# Mutating a nanobody against an Hsp90 activator homologue domain

The nanobody covered a mixed surface of strands, helices and loops, where aromatic and aliphatic side chains lay beside acidic patches. This surface belonged to an actinomycete protein annotated as containing an Activator of Hsp90 ATPase homologue 1/2-like C-terminal domain.

Target sequence: MPHPFEIREDITVEATPDQVWEAIATGPGISSWFLGRTEVEPAEGGRVRIEMPDWSSEATVTAWKPGRHFAYREDENPDGTFMALEYHVEGNGSSTVVRFVHSGFLGDDWEDEYDALTQGDRMYLEKLGVYLKHFAGRTATFTLFETRENIPRERAWNALRTVTGLGETVSVGDKARITVDGLAPAEGVIDFARLPHWVGVTTDDGFYAFMHAQDSVVIEYSGFGDVDGPAIERAWQSWLTTTFA

Starting nanobody sequence: QVQLVESGGGLVQAGGSLRLSCAASRRGFYILSTAWFRQAPGKEREFVAKIRWISGSTTYGDSVKGRFTISRDKGKNTVYLQMDSLKPEDTAVYYCAAKMRNFGGQLGKRYDYWGQGTQVTVSS

All structures and effects came from computation, and none was measured in the laboratory. Numbering runs sequentially along each chain, without an antibody scheme. Each variant was built on the baseline, the best design up to that point, and compared with it.

## S55D and Y111F

The binder received S to D at position 55 in CDR2 and Y to F at position 111 in CDR3. The old residues grazed target D112 and S56, respectively.

The pair was predicted to be deleterious and was dropped. The variant could not be placed reliably on the target. Repulsion between the new aspartate and target D112 was one possible cause.

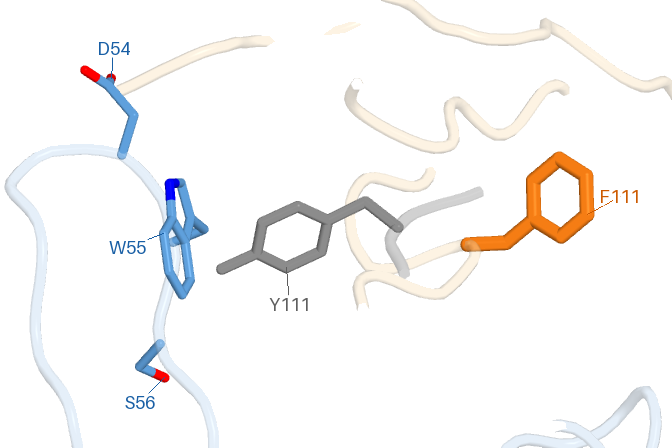
Y to F at position 111 near target D54, W55 and S56, with the old side chain gray, the new one orange and target residues blue. Dashes in these pictures mark polar contacts in a single prediction; the text goes by what most predictions agree on, which may be fewer bonds.

## F29Y and R52Q

This variant combined F to Y at position 29 in CDR1 with R to Q at position 52 in CDR2. F29 had no stable contact, whereas R52 formed salt bridges with target D109 and E111 and hydrogen-bonded to the D108 backbone.

The prediction was deleterious, and the baseline stood. The binding mode was uncertain, plausibly because neutral glutamine could not replace a positive charge facing an acidic patch.

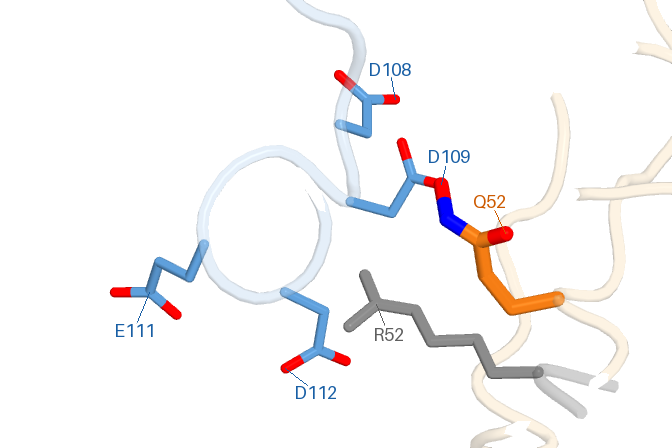
R to Q at position 52 beside target D108, D109, E111 and D112.

## Y111R

The sole mutation was Y to R at position 111, where tyrosine brushed target S56.

It was predicted to be beneficial and entered the baseline. Arginine touched target W55 and S56 only lightly, but the nanobody shifted. Binder F29 reached target W55, while binder R27 lost an unfavorable approach to target R148. The gain probably reflected this repositioning more than the arginine's own contacts.

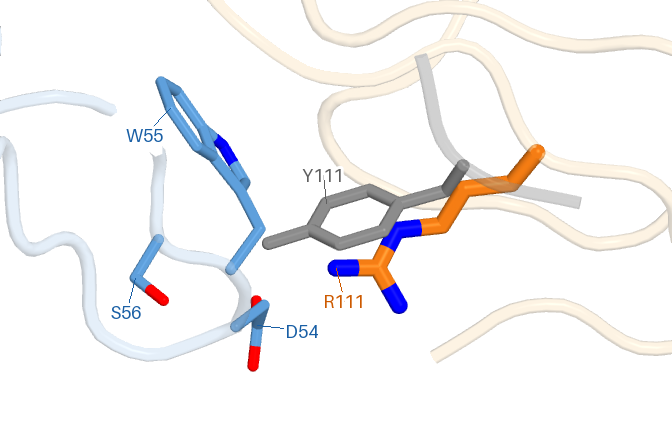
Y to R at position 111 near target D54, W55 and S56.

## S33N and Q106R

Here S to N at position 33 in CDR1 accompanied Q to R at position 106 in CDR3. S33 skimmed target D109, while Q106 occupied a pocket lined by target F34, L85, F100 and H102.

The combination was predicted to be neutral and was not kept. N33 hydrogen-bonded to target D109, and R106 added a hydrogen bond to Y87 and a salt bridge with D121. The cost of burying polar groups may have offset these gains.

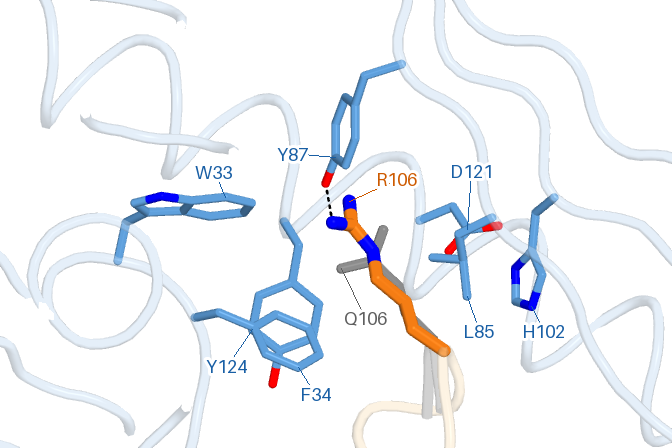
Q to R at position 106 among target W33, F34, Y87, H102 and D121.

## L32R and L107I

The mutations were L to R at position 32 in CDR1 and L to I at position 107 in CDR3. L32 rested against target E113, and L107 against I50, Y72, M83 and L85.

Together they were predicted to be deleterious and were discarded. R32 formed a salt bridge with target E113, and I107 kept leucine's partners. However, the nanobody moved and binder F29 lost target W55, suggesting that the altered side-chain shapes disturbed the overall fit.

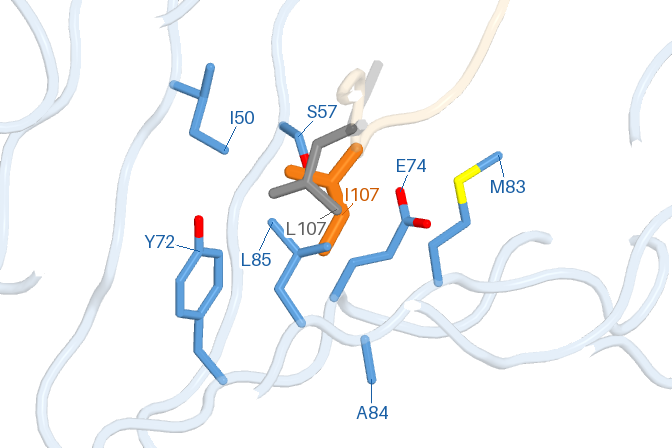
L to I at position 107 among target I50, Y72, M83 and L85.

## R26T and G108R

R to T at position 26 in CDR1 was paired with G to R at position 108 in CDR3. R26 lay against target E149, and G108 lightly touched W55, S57, E74 and M83.

A deleterious effect was predicted, leaving the baseline unchanged. T26 scarcely reached target E149, and binder G28 lost its backbone hydrogen bonds. R108 met target M83 and L117, nonpolar neighbors that probably suited its charge poorly.

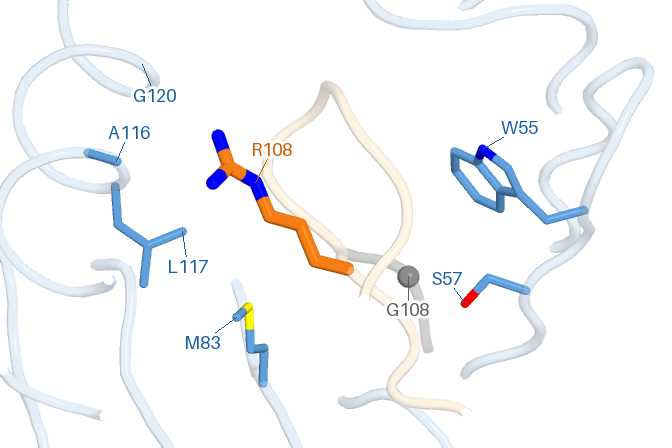
G to R at position 108 near target W55, M83 and L117.

## Y30S and Q106I

The binder took Y to S at position 30 in CDR1 and Q to I at position 106. Y30 contacted target A116 and Q214, while Q106 sat in the F34 pocket.

This variant was predicted to be neutral and was set aside. S30 kept only a faint contact with target Q214, while I106 lay against F34, H102, G120, D121 and Y124. A loss at one site may have balanced a gain at the other.

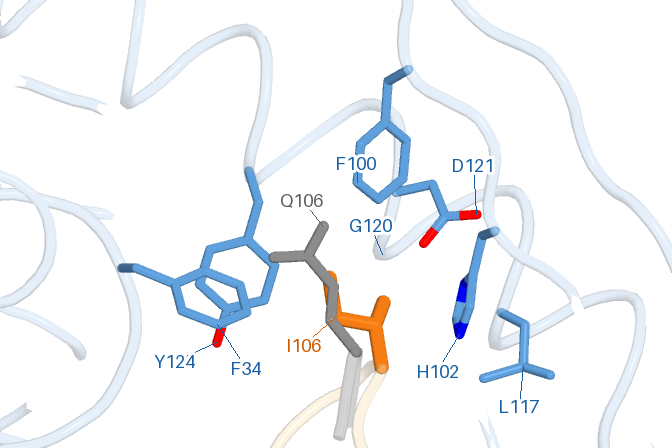
Q to I at position 106 among target F34, H102, G120, D121 and Y124.

## G28V and G108D

G to V at position 28 in CDR1 came with G to D at position 108. The G28 backbone hydrogen-bonded to target T147 and E149, while G108 made only glancing contacts, including one with E74.

The pair was predicted to be strongly deleterious and was rejected. V28 lost those hydrogen bonds, perhaps because valine restricted the backbone. D108 of the binder leaned on target W55, placing negative charge in an already acidic neighborhood.

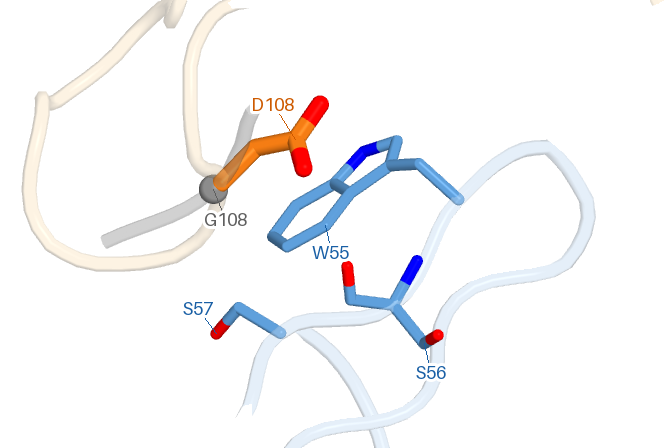
G to D at position 108 beside target W55, S56 and S57.

## N102P and G108S

CDR3 received N to P at position 102 and G to S at position 108. N102 rested on target W55, which G108 also grazed.

These mutations were predicted to be beneficial, and both joined the baseline. Each new residue lay against target W55, and binder Q106 gained a hydrogen bond to the target L117 backbone. Proline may have stiffened the loop while small, uncharged serine filled a gap, but their contributions were not separated.

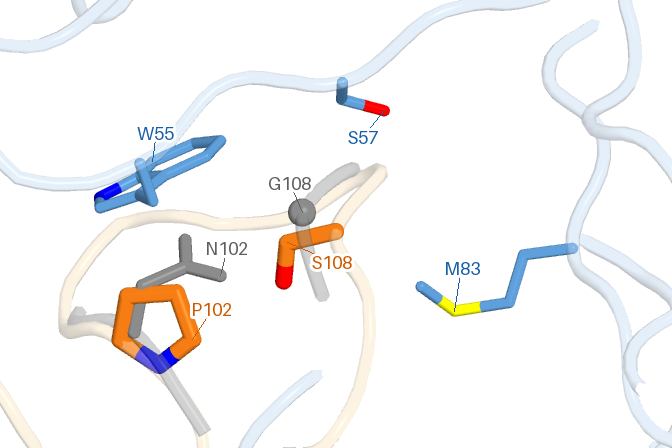
N to P at position 102 and G to S at position 108 near target W55, S57 and M83.

## I54S and Q106M

This variant carried I to S at position 54 in CDR2 and Q to M at position 106. I54 contacted target D112 and Q214. Q106 now touched F34, G120 and Y124 and hydrogen-bonded to H102, L117 and D121.

The result was predicted to be deleterious, so the baseline remained. M106 reached target L85 and F100, but S54 barely met D112, and binder K109 lost its salt bridge with target E74. Removing the bulk of isoleucine may have loosened the interface.

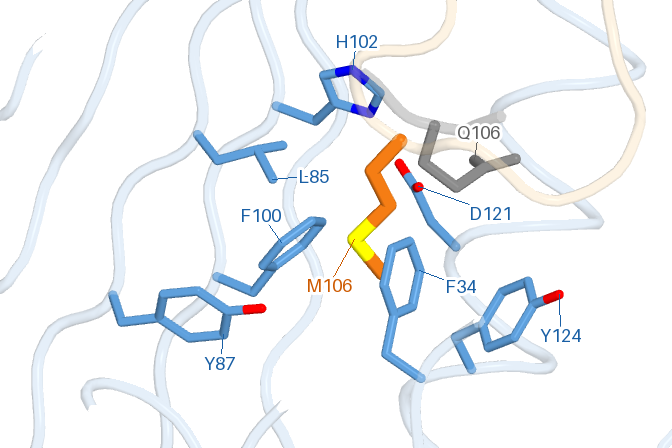
Q to M at position 106 among target F34, L85, F100 and Y124.

## R101I and Q106M

Q to M at position 106 was next combined with R to I at position 101 in CDR3. R101 formed a salt bridge with target E113, and Q106 held the same pocket contacts.

The prediction was beneficial, and both mutations were carried forward. I101 lay against target L117. M106 nestled among W33, F34, L85, F100 and L125, with backbone hydrogen bonds to H102 and D121. Hydrophobic burial probably outweighed the lost salt bridge, although methionine's opposite outcomes in two pairings left its own contribution unresolved.

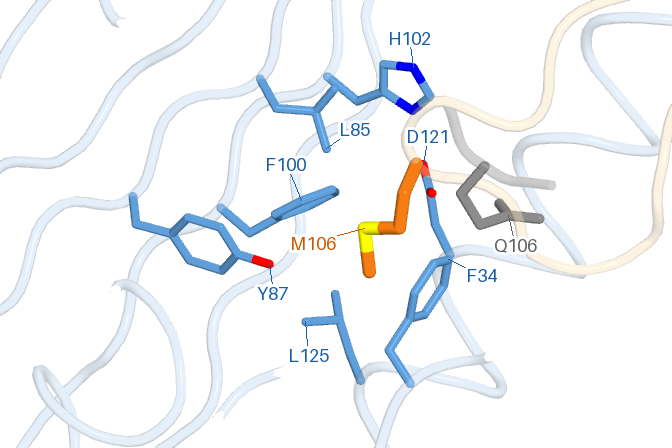
Q to M at position 106 among target F34, L85, F100, H102, D121 and L125.

## W53M and P102L

The mutations were W to M at position 53 in CDR2 and P to L at position 102. W53 brushed target Q214, and P102 lay against W55.

A strongly deleterious effect was predicted, and neither was kept. M53 still grazed target Q214, and L102 added L35, but binder R27 lost target F145. These contacts hardly explained so large a decline; losing proline's rigidity may have mattered.

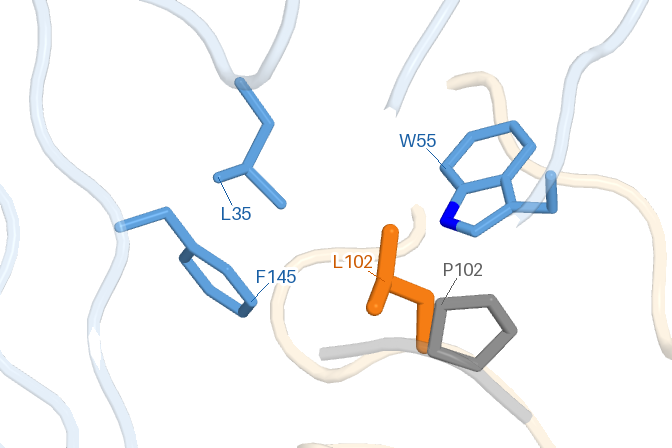
P to L at position 102 near target L35, W55 and F145.

## Y30F and P102Q

Y to F at position 30 accompanied P to Q at position 102. Y30 touched target A116, A213 and Q214, and P102 touched W55.

This pair was predicted to be strongly deleterious and was dropped. F30 contacted target Q214 and S216, and Q102 hydrogen-bonded to W55, while binder R27 again lost target F145. Since serine at position 30 had been tolerated in another pairing, proline's removal was the likelier cause.

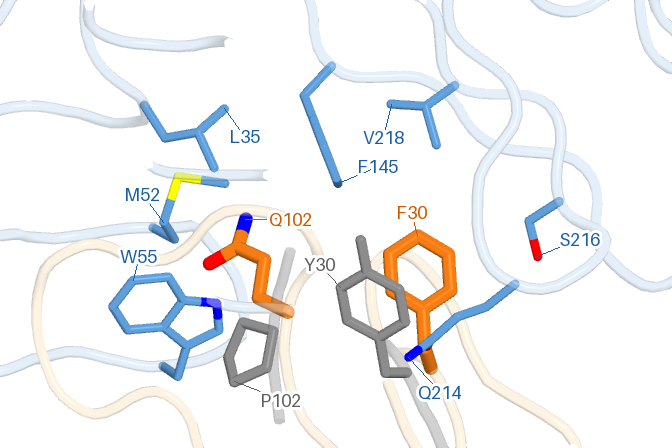
Y to F at position 30 and P to Q at position 102 near target W55, F145, Q214 and S216.

## L32G

L to G at position 32 removed a side chain that rested against target D112 and E113.

The mutation was predicted to be strongly deleterious, and leucine stayed. Glycine made no stable contact, and binder R26 and R27 lost interactions with target E149, Q214 and F145. Leucine therefore appeared both to cover the target helix and to support CDR1.

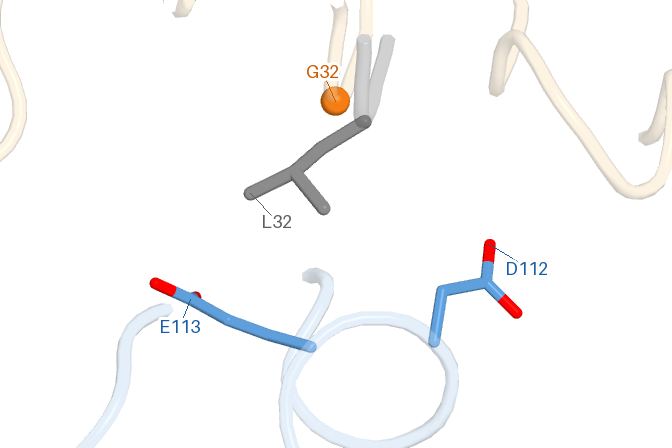
L to G at position 32 beside target D112 and E113.

## R52G and K109Q

R to G at position 52 was paired with K to Q at position 109 in CDR3. R52 formed salt bridges with target D109 and D112. K109 formed one with target E74 and hydrogen-bonded to target N77.

The variant was predicted to be strongly deleterious and was discarded. G52 only skimmed target D112, and Q109 turned to W55 and the S56 backbone. Losing charge pairing at both acidic sites was the likely reason.

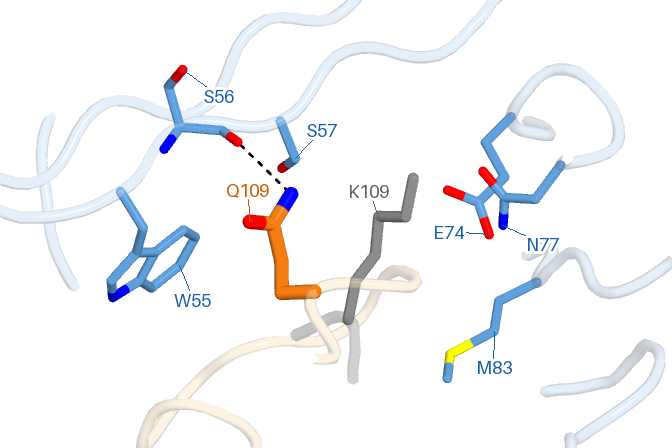
K to Q at position 109 near target W55, S56, E74 and N77.

## What the target favored

The best design carried I101, P102, M106, S108 and R111, all in CDR3. It was predicted to be far better than the start, with a confidently modelled interface.

Final nanobody sequence: QVQLVESGGGLVQAGGSLRLSCAASRRGFYILSTAWFRQAPGKEREFVAKIRWISGSTTYGDSVKGRFTISRDKGKNTVYLQMDSLKPEDTAVYYCAAKMIPFGGMLSKRRDYWGQGTQVTVSS

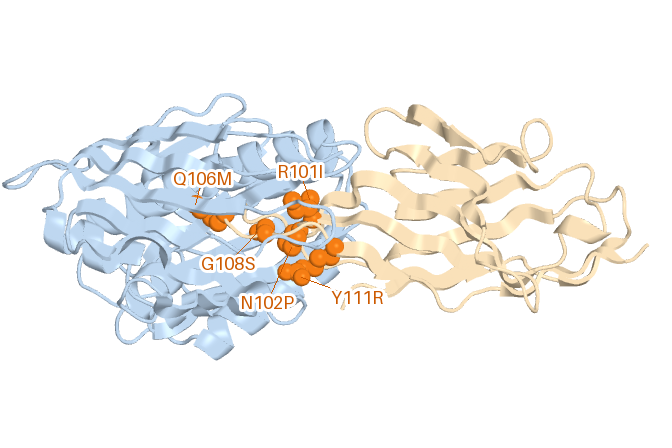
The final complex, with the target pale blue, the binder pale orange and side chains that differ from the start as orange spheres.

The predictions favored a largely hydrophobic CDR3 at the center of the interface. Binder M106 filled the target's F34 pocket, L107 covered I50, Y72, M83 and L85, and I101 met L117. Binder F103, never mutated, lay against target M211, A213 and V218. Around target W55, the preferred binder residues were proline at 102, a small uncharged residue at 108 and arginine at 111.

Around this center, the predictions favored positive binder residues facing target acids: K50 and R52 toward D109, K109 toward E74, and R110 toward D79 and E113. They also favored keeping leucine at binder position 32. Variants that removed R52, replaced P102 or L32, or put a charge at 108 all fared worse, although most carried a second mutation. An added salt bridge or hydrogen bond did not by itself ensure a predicted gain.